Reading the interface of a minibinder for an invasion associated locus B protein

The starting design is a 91-residue minibinder that pairs one strand with an edge strand of its target, an invasion associated locus B family protein from Psychrosphaera haliotis.

Target sequence: MKYTFITPLLIAILTFSNFAFASNQANDSQPRGFGNWQLICDKKPCFINQSLIASNGKKSGIVGSLNITRIQNDRTMLTIKLSKNALQSAGIGIKVDNHKDTRVKILGCDAKVCQTNVLVDEQLQSEFESGRALRIVYFDNNTKKQVTLPFTLNGYSEAFKAMN

Starting binder: SDEEIAEEFIRKLENNKSKLSTESLKNLLKFFKKYKKEQQVPVDDPADPDIDDISDLPDGNPLVFSISPFLSPKSRKKIIKKIEELLKKKQ

In silico complex, binder last:
């Protein structure tokens, strides 16, 4: 009675070799997913994106969007887009997990969106790479209520690395 | 991978289908169809999802999910197919 298995190990080695060659022929314009983040390189510079879908039962839509890209002098820029109804004077809160909040000004609002740009310094980048939750906080101008947009840092570190 | 996130979103749609109106499903369908083809994104505006007028999100347990519009074509098609299936069932 003989039950020696030697043959399966050779097949596994061959399959790993093909990944390296396929990546060399890949279309760089294809989106690449890293957890909840997507890397987009259609044009340079590349950026990574996360959007937040929400529903109130009657309507569904995009209630927030985050873009991260590299800019001049080895800096990193976060662009935050959110409801056109944001109370501009209250600005935007950025909270990673239980770390200290960062508050930034809203740069402008138009008929579709309010937005701001944030330079991601060394401390904020470290929080993004090691964190779990990224909460974006603003006030609705109509209701005066605080709105918390619960983004996630799942896949951020891998997406950021792939972007550079 | 974006396939795993797309499957999680599809499960969330199914589990909440009774809470999603025809209008809500049409909003989602419009969103994923906008990015059906690969598009070149302008350098000075790298992402342009329409930020919607859902300012009256209910407190407590709204349906909320993080998913980029820039999914792979395969993942996007699966989500679109699911939404169309749900719309058909509401007729």

Binder Leu63, Phe65 and Ile67 form backbone hydrogen bonds with target Ser55, Ile53 and Ser51. Just beyond them, binder Phe70 rests against target Ile40, Phe47 and Asn49. The binder's second helix covers target Ile53 and reaches the loop around Gly57. Every structure here, and every gain, loss or tie, is computed rather than measured. Each mutant is built on the reference, the best design so far, and replaces it only if it fares better.

The binder receives Asn27→Gly + Phe65→Tyr + Pro69→Ala, and predicted binding declines. Tyr65 keeps the backbone bond to target Ile53, but the pose shifts and binder Ser68 loses hold of target Gln38 and Asn49. Glycine in a helix and the loss of a rigid proline may both loosen the binder.

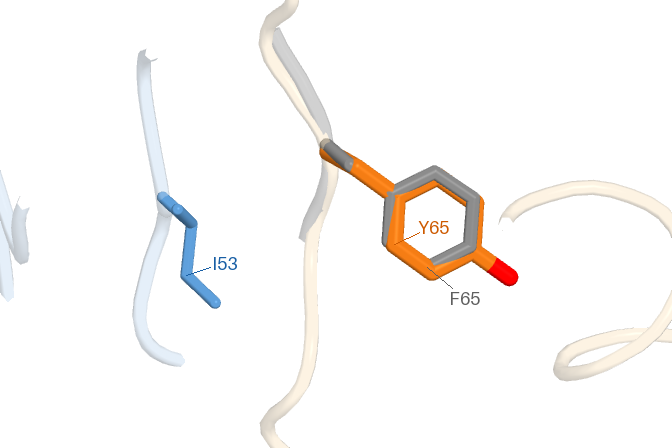
Phe65→Tyr beside target Ile53, with the old side chain gray, the new one orange and target residues blue. Throughout, dashed lines are the polar contacts of just the one model drawn; the text goes by what most predictions agree on, which may be fewer bonds.

The modelled interaction of the target with Glu23→Ile + Asp53→Ser suffers. Binder position 23 still only grazes target Lys58, while Ser53 finds target Lys112. The cost may lie elsewhere, as binder Ser21, Ser24 and Ser68 each give up hydrogen bonding.

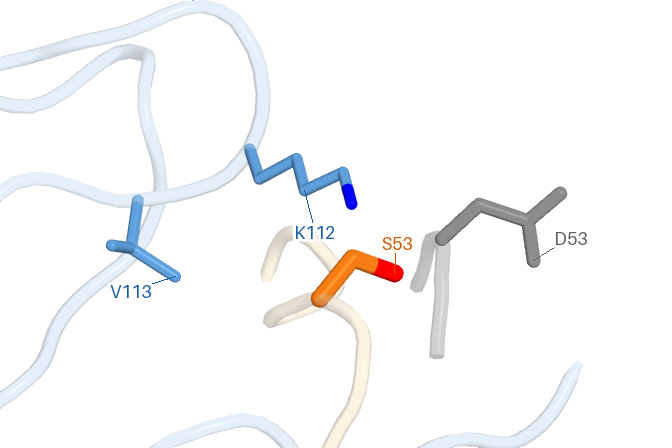
Asp53→Ser near target Lys112 and Val113, with the old binder overlaid on the new pose.

For Phe9→Leu + Leu20→Tyr + Ile54→Thr, the predicted strength of binding shrinks. Neither Leu9 nor Tyr20 holds the target steadily. Binder Ile54 lay against target Val63, whereas Thr54 meets target Lys59 in a shifted pose, suggesting that a useful hydrophobic contact is lost.

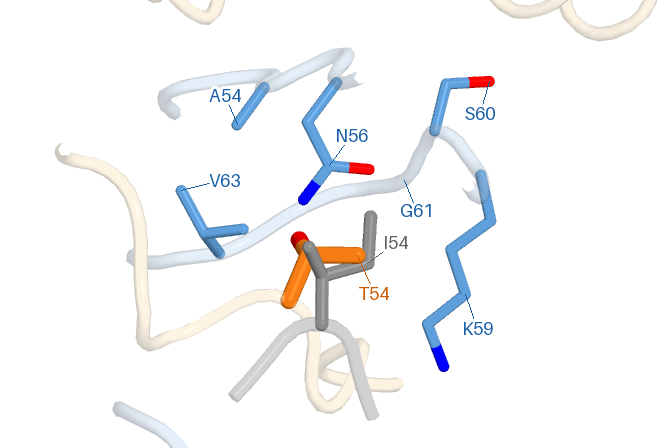
Ile54→Thr among target Asn56, Lys59 and Val63.

The model estimates that Leu28→Asn + Leu57→Glu + Phe70→Tyr greatly diminishes binding. No reliable pose emerges, so only the old contacts can be read. The binder leucines sat against target Ser60 and Val63, and Phe70 against target Ile40 and Phe47. All become more polar, which plausibly makes them harder to bury.

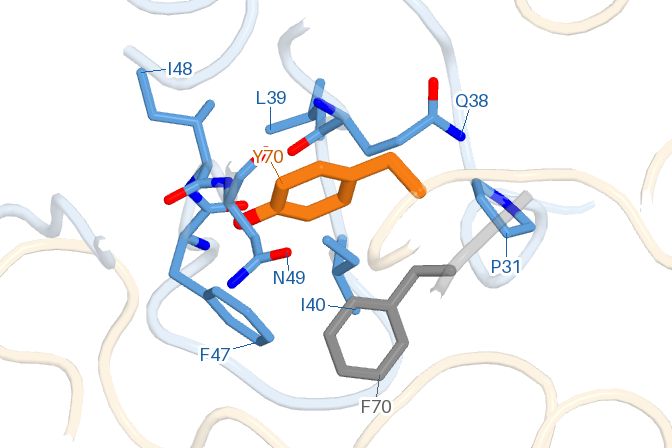
Phe70→Tyr, overlaid on the earlier pose, near target Gln38, Ile40, Phe47 and Asn49.

If Ile5→Val + Asn27→Met is engineered into the binder, the target is expected to find it a tighter partner. Val5 retains contact with target Asn36. Where Asn27 only brushed target Ser60, the longer Met27 lies against both Lys59 and Ser60, a likely source of the gain. This mutant becomes the reference.

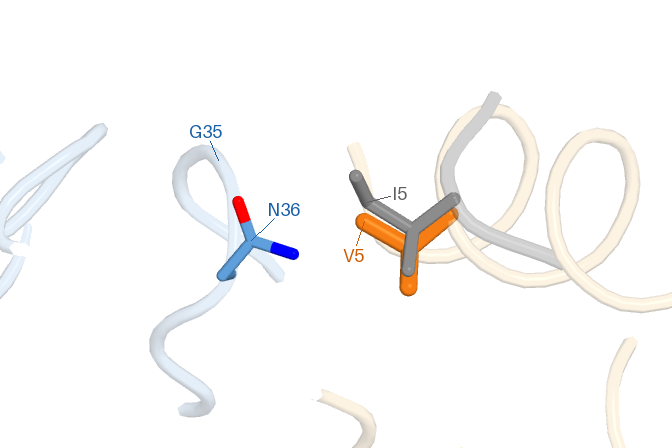
Ile5→Val beside target Gly35 and Asn36.

With Ala47→Leu + Leu57→Val + Pro58→Phe introduced, predicted affinity falls. Leu47 meets target Ile40 and Phe47 but lacks the old backbone bonds to target Asn67 and Thr79. Phe58 takes over target Val63 and Val147 from binder position 57. The added hydrophobic contact apparently does not repay a shift that pulls binder Ser21 off target Gly57.

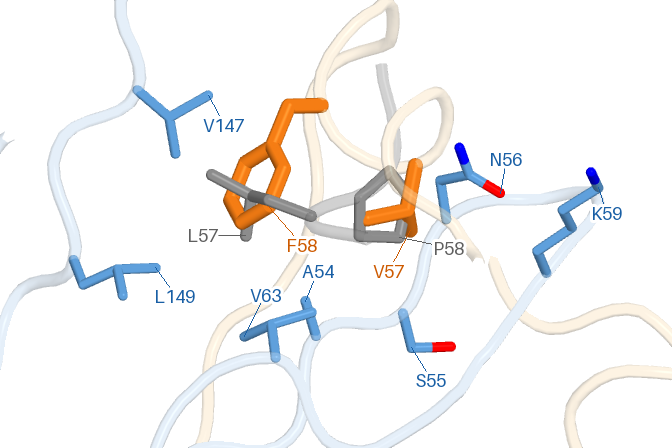
Leu57→Val + Pro58→Phe near target Ala54, Asn56, Val63 and Val147.

The binder is given Glu23→Gln + Ser66→Ala + Ile67→Glu, and the computed outcome is a steep decline, with no trustworthy pose. Position 23 had little contact to lose. Ala66, however, lacks the hydroxyl that bonded to target Gln50, and Glu67 would put a charge against hydrophobic target Ile53. Either could unsettle the paired strand.

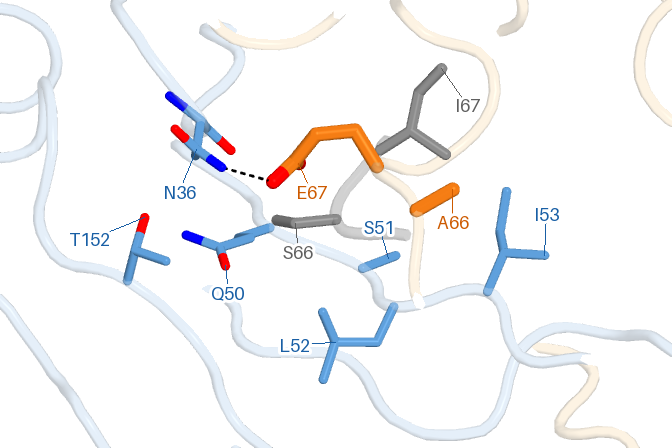
Ser66→Ala + Ile67→Glu near target Asn36, Gln50, Ser51 and Ile53.

The predicted interaction with Ser21→Tyr + Met27→Thr + Asp53→Val suffers badly. Thr27 still reaches the target loop, and Val53 touches target Lys112. Tyr21, though, loses the bonds that serine made to target Gly57, perhaps because a ring cannot nestle into this turn.

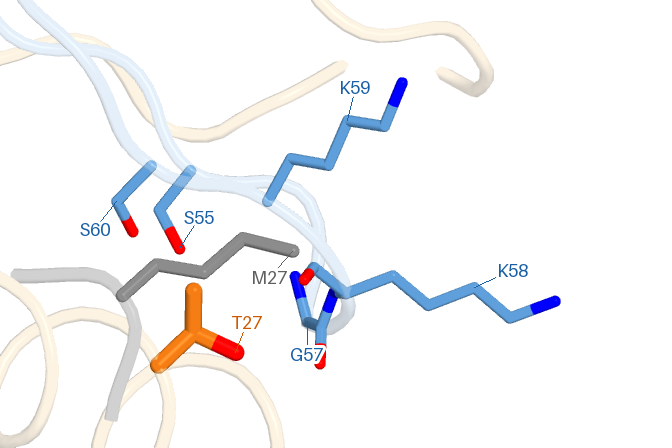
Met27→Thr beside target Gly57, Lys59 and Ser60.

For Phe31→Ile + Ala47→Asn + Pro58→Asp, computed binding grows stronger. Ile31 keeps target Ile53 and Ile62 and adds Gly61, while Asn47 and Asp58 lose their predecessors' contacts. The pose shifts, bringing binder Ile51 onto target Val63 and Lys81, so the benefit may come from resettling as a whole. These substitutions join the reference.

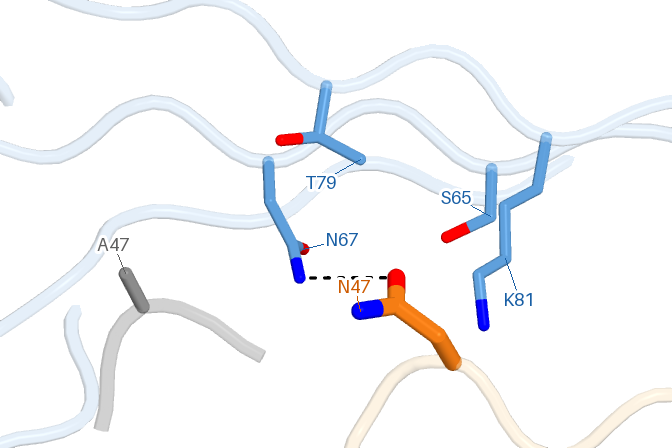
Ala47→Asn near target Asn67, Thr79 and Lys81, with the old binder overlaid on the new pose.

By the model's estimate, Met27→Ser + Phe32→Ile sharply weakens binding. Ser27 touches target Ser60 but no longer Lys59, and Ile32 loses the contact that phenylalanine made with target Ile53. Both side chains seem too short for the job.

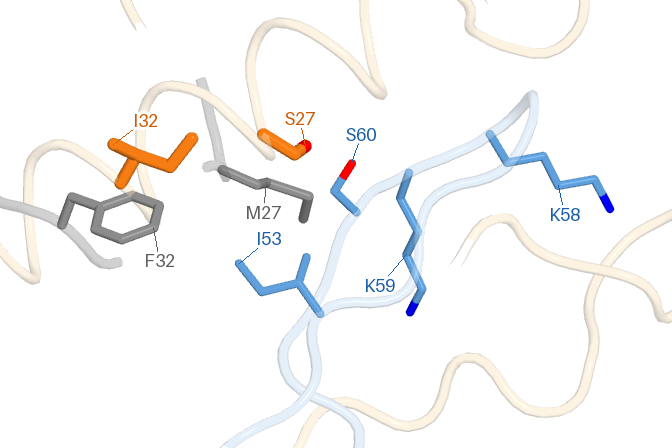
Met27→Ser + Phe32→Ile near target Ile53, Lys59 and Ser60.

Given Ser21→Gln + Ser24→Tyr, the binder is predicted to be a far looser partner, and it cannot be placed with confidence. These serines bonded to target Ser55 and to the backbone of Gly57 and Lys59. Such close approaches probably leave little room for larger groups.

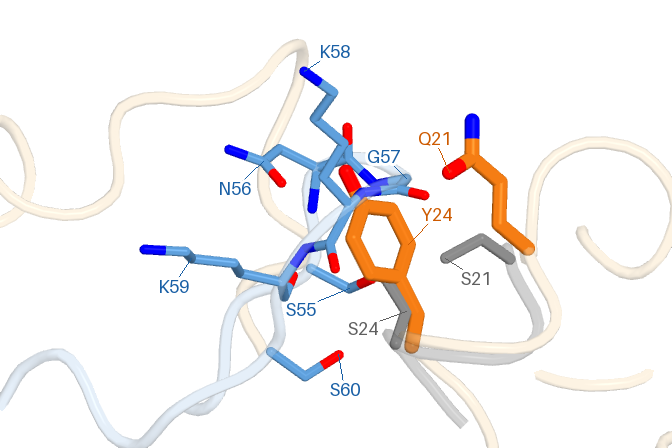
Ser21→Gln + Ser24→Tyr, overlaid on the earlier pose, beside target Ser55 through Ser60.

With Ser24→Leu + Phe65→Glu, modelled affinity drops steeply. Leu24 lies along the target loop but has no hydroxyl to bond with Ser55 or Lys59. Glu65 preserves the strand pairing, yet loses side-chain contact with target Ile53 and brings a charge near it. Both are plausible costs.

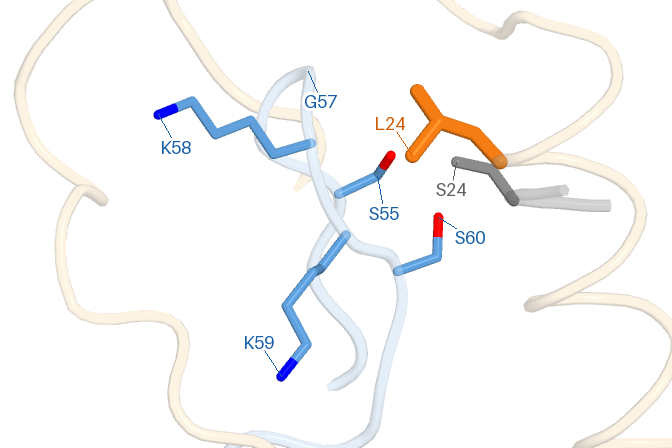
Ser24→Leu beside target Ser55, Gly57, Lys59 and Ser60.

The binder takes Ser1→Ile + Val64→Ile + Ile67→Val, and predicted binding is essentially unchanged. Ile1 gains a backbone bond to target Gly33, Ile64 sits more firmly on target Leu52 and Pro150, and Val67 does what isoleucine did. The pose shifts, but the strand appears to tolerate these similar branched side chains. The reference stays.

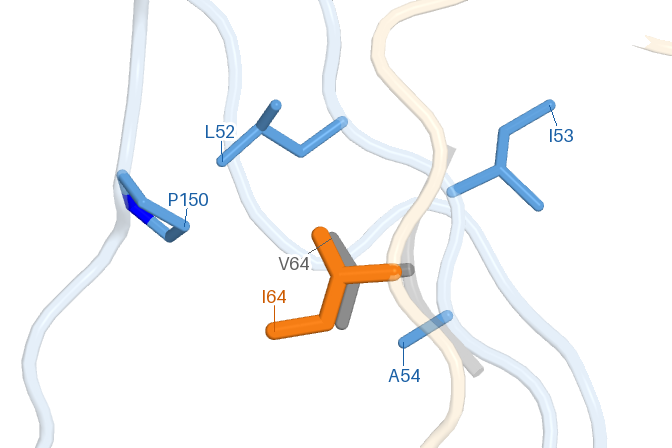
Val64→Ile beside target Leu52 and Pro150.

The computed interaction with Ser1→Leu + Phe70→Thr suffers. Position 1 still only skims target Gly33. Thr70 keeps target Ile40 but loses Phe47, Asn49 and the backbone bond to Gln38, suggesting that a small side chain cannot span this patch.

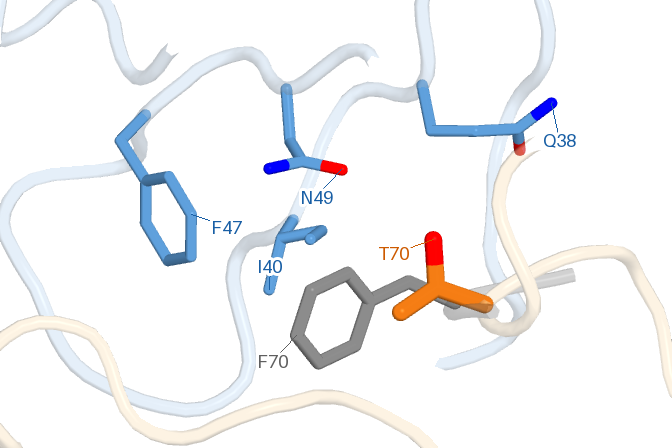
Phe70→Thr near target Gln38, Ile40, Phe47 and Asn49.

For Leu63→His + Phe70→Glu, predicted binding strength shrinks drastically. His63 keeps the backbone bond to target Ser55. Glu70, like threonine, holds only target Ile40, and its charge probably suits this largely nonpolar surface poorly, though His63 may share the blame.

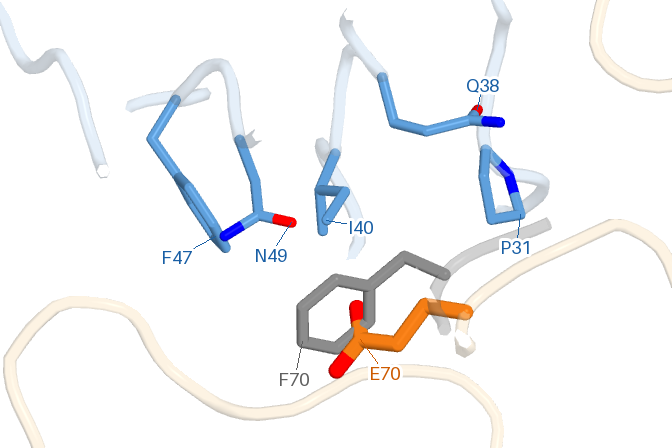
Phe70→Glu near target Gln38, Ile40, Phe47 and Asn49.

The model estimates that Asp2→Gln + Asp52→Phe greatly reduces binding. Gln2 retains the bond to target Gln38. Phe52, whose predecessor hardly met the target, reaches target Ser60, Gly61 and Ile62. Binder Ile51 loses target Lys81 and binder Phe70 loses target Phe47, but the contacts do not clearly explain so large a drop.

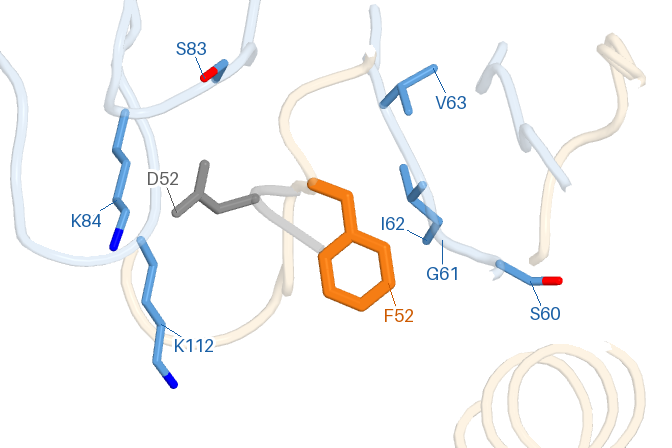
Asp52→Phe near target Ser60, Gly61, Ile62 and Ser83.

If Ile31→Tyr + Val43→Tyr + Asn47→Glu is built in, the target is expected to find a much looser partner. Tyr43 gains hydrogen bonds to target Gln38 and Asn49, and Glu47 reaches target Phe47 and Lys81. However, Tyr31 loses target Gly61 and Ile62, and binder Phe70 parts from target Phe47. The new contacts may displace better ones.

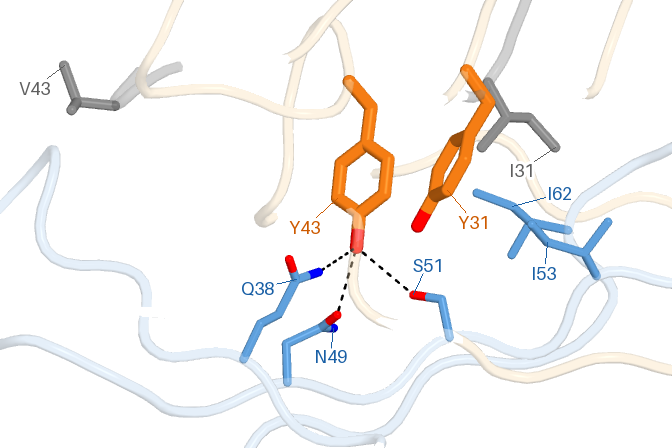
Ile31→Tyr + Val43→Tyr near target Gln38, Asn49, Ile53 and Ile62.

With Pro49→Arg + Ile51→Thr + Phe65→His introduced, predicted affinity rises. Arg49 forms a salt bridge with target Asp42 and rests on target Phe47, where proline had no steady contact. His65 keeps the strand pairing. Thr51 leaves the patch around target Val63, which binder Ile54 covers in the shifted pose. The new charge pair plausibly helps, and the mutant becomes the reference.

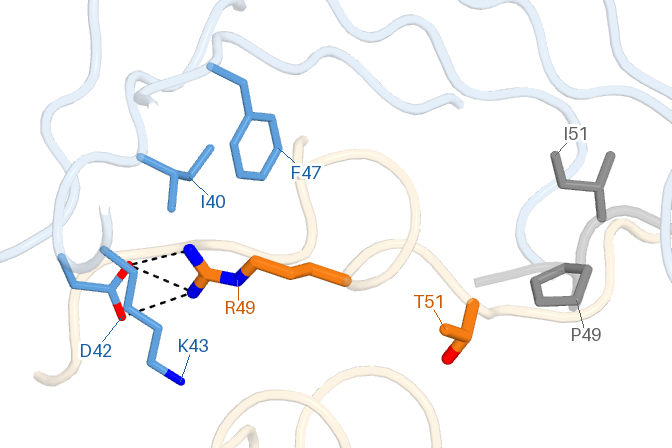
Pro49→Arg + Ile51→Thr near target Ile40, Asp42 and Phe47.

That last reference is the best design overall, with a confidently modelled interface and far better predicted binding than the start. It carries Ile5→Val + Asn27→Met + Phe31→Ile + Ala47→Asn + Pro49→Arg + Ile51→Thr + Pro58→Asp + Phe65→His. In its pose, binder Asn47 bonds to target Asn67 and Thr79, and binder Asp58 pairs with target Lys59.

Final binder: SDEEVAEEFIRKLENNKSKLSTESLKMLLKIFKKYKKEQQVPVDDPNDRDTDDISDLDDGNPLVHSISPFLSPKSRKKIIKKIEELLKKKQ

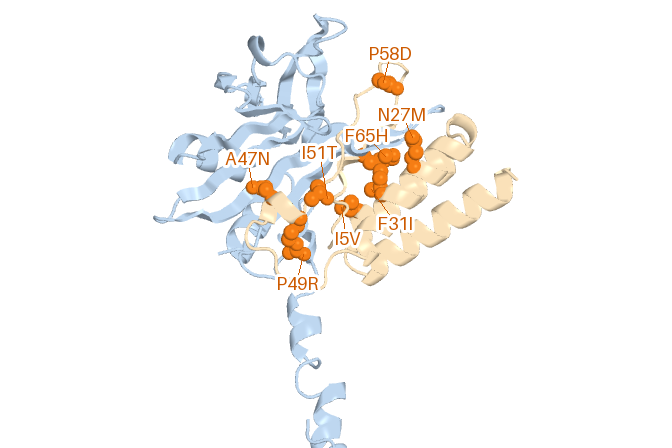
The final complex, with the target pale blue, the binder pale orange and side chains that differ from the start as orange spheres.

Because substitutions always came in groups, each positional preference is an inference. The predictions favor a binder strand paired with target Ser51 through Ser55, with serine at binder position 66 and isoleucine or valine at 67. Position 65 pairs through its backbone and accommodates phenylalanine or histidine. They favor phenylalanine at 70 against target Ile40 and Phe47, and Ile31 and Phe32 over target Ile53. The target's Gly57 loop appears to want small serines at binder positions 21 and 24 and a long methionine at 27. The binder's own long loop does best with a hydrophobic side chain on target Val63 and arginine facing target Asp42. The changes to avoid are bulk at those loop-facing serines, acidic groups at 65, 67 or 70, and large additions that gain contacts while dislodging established ones.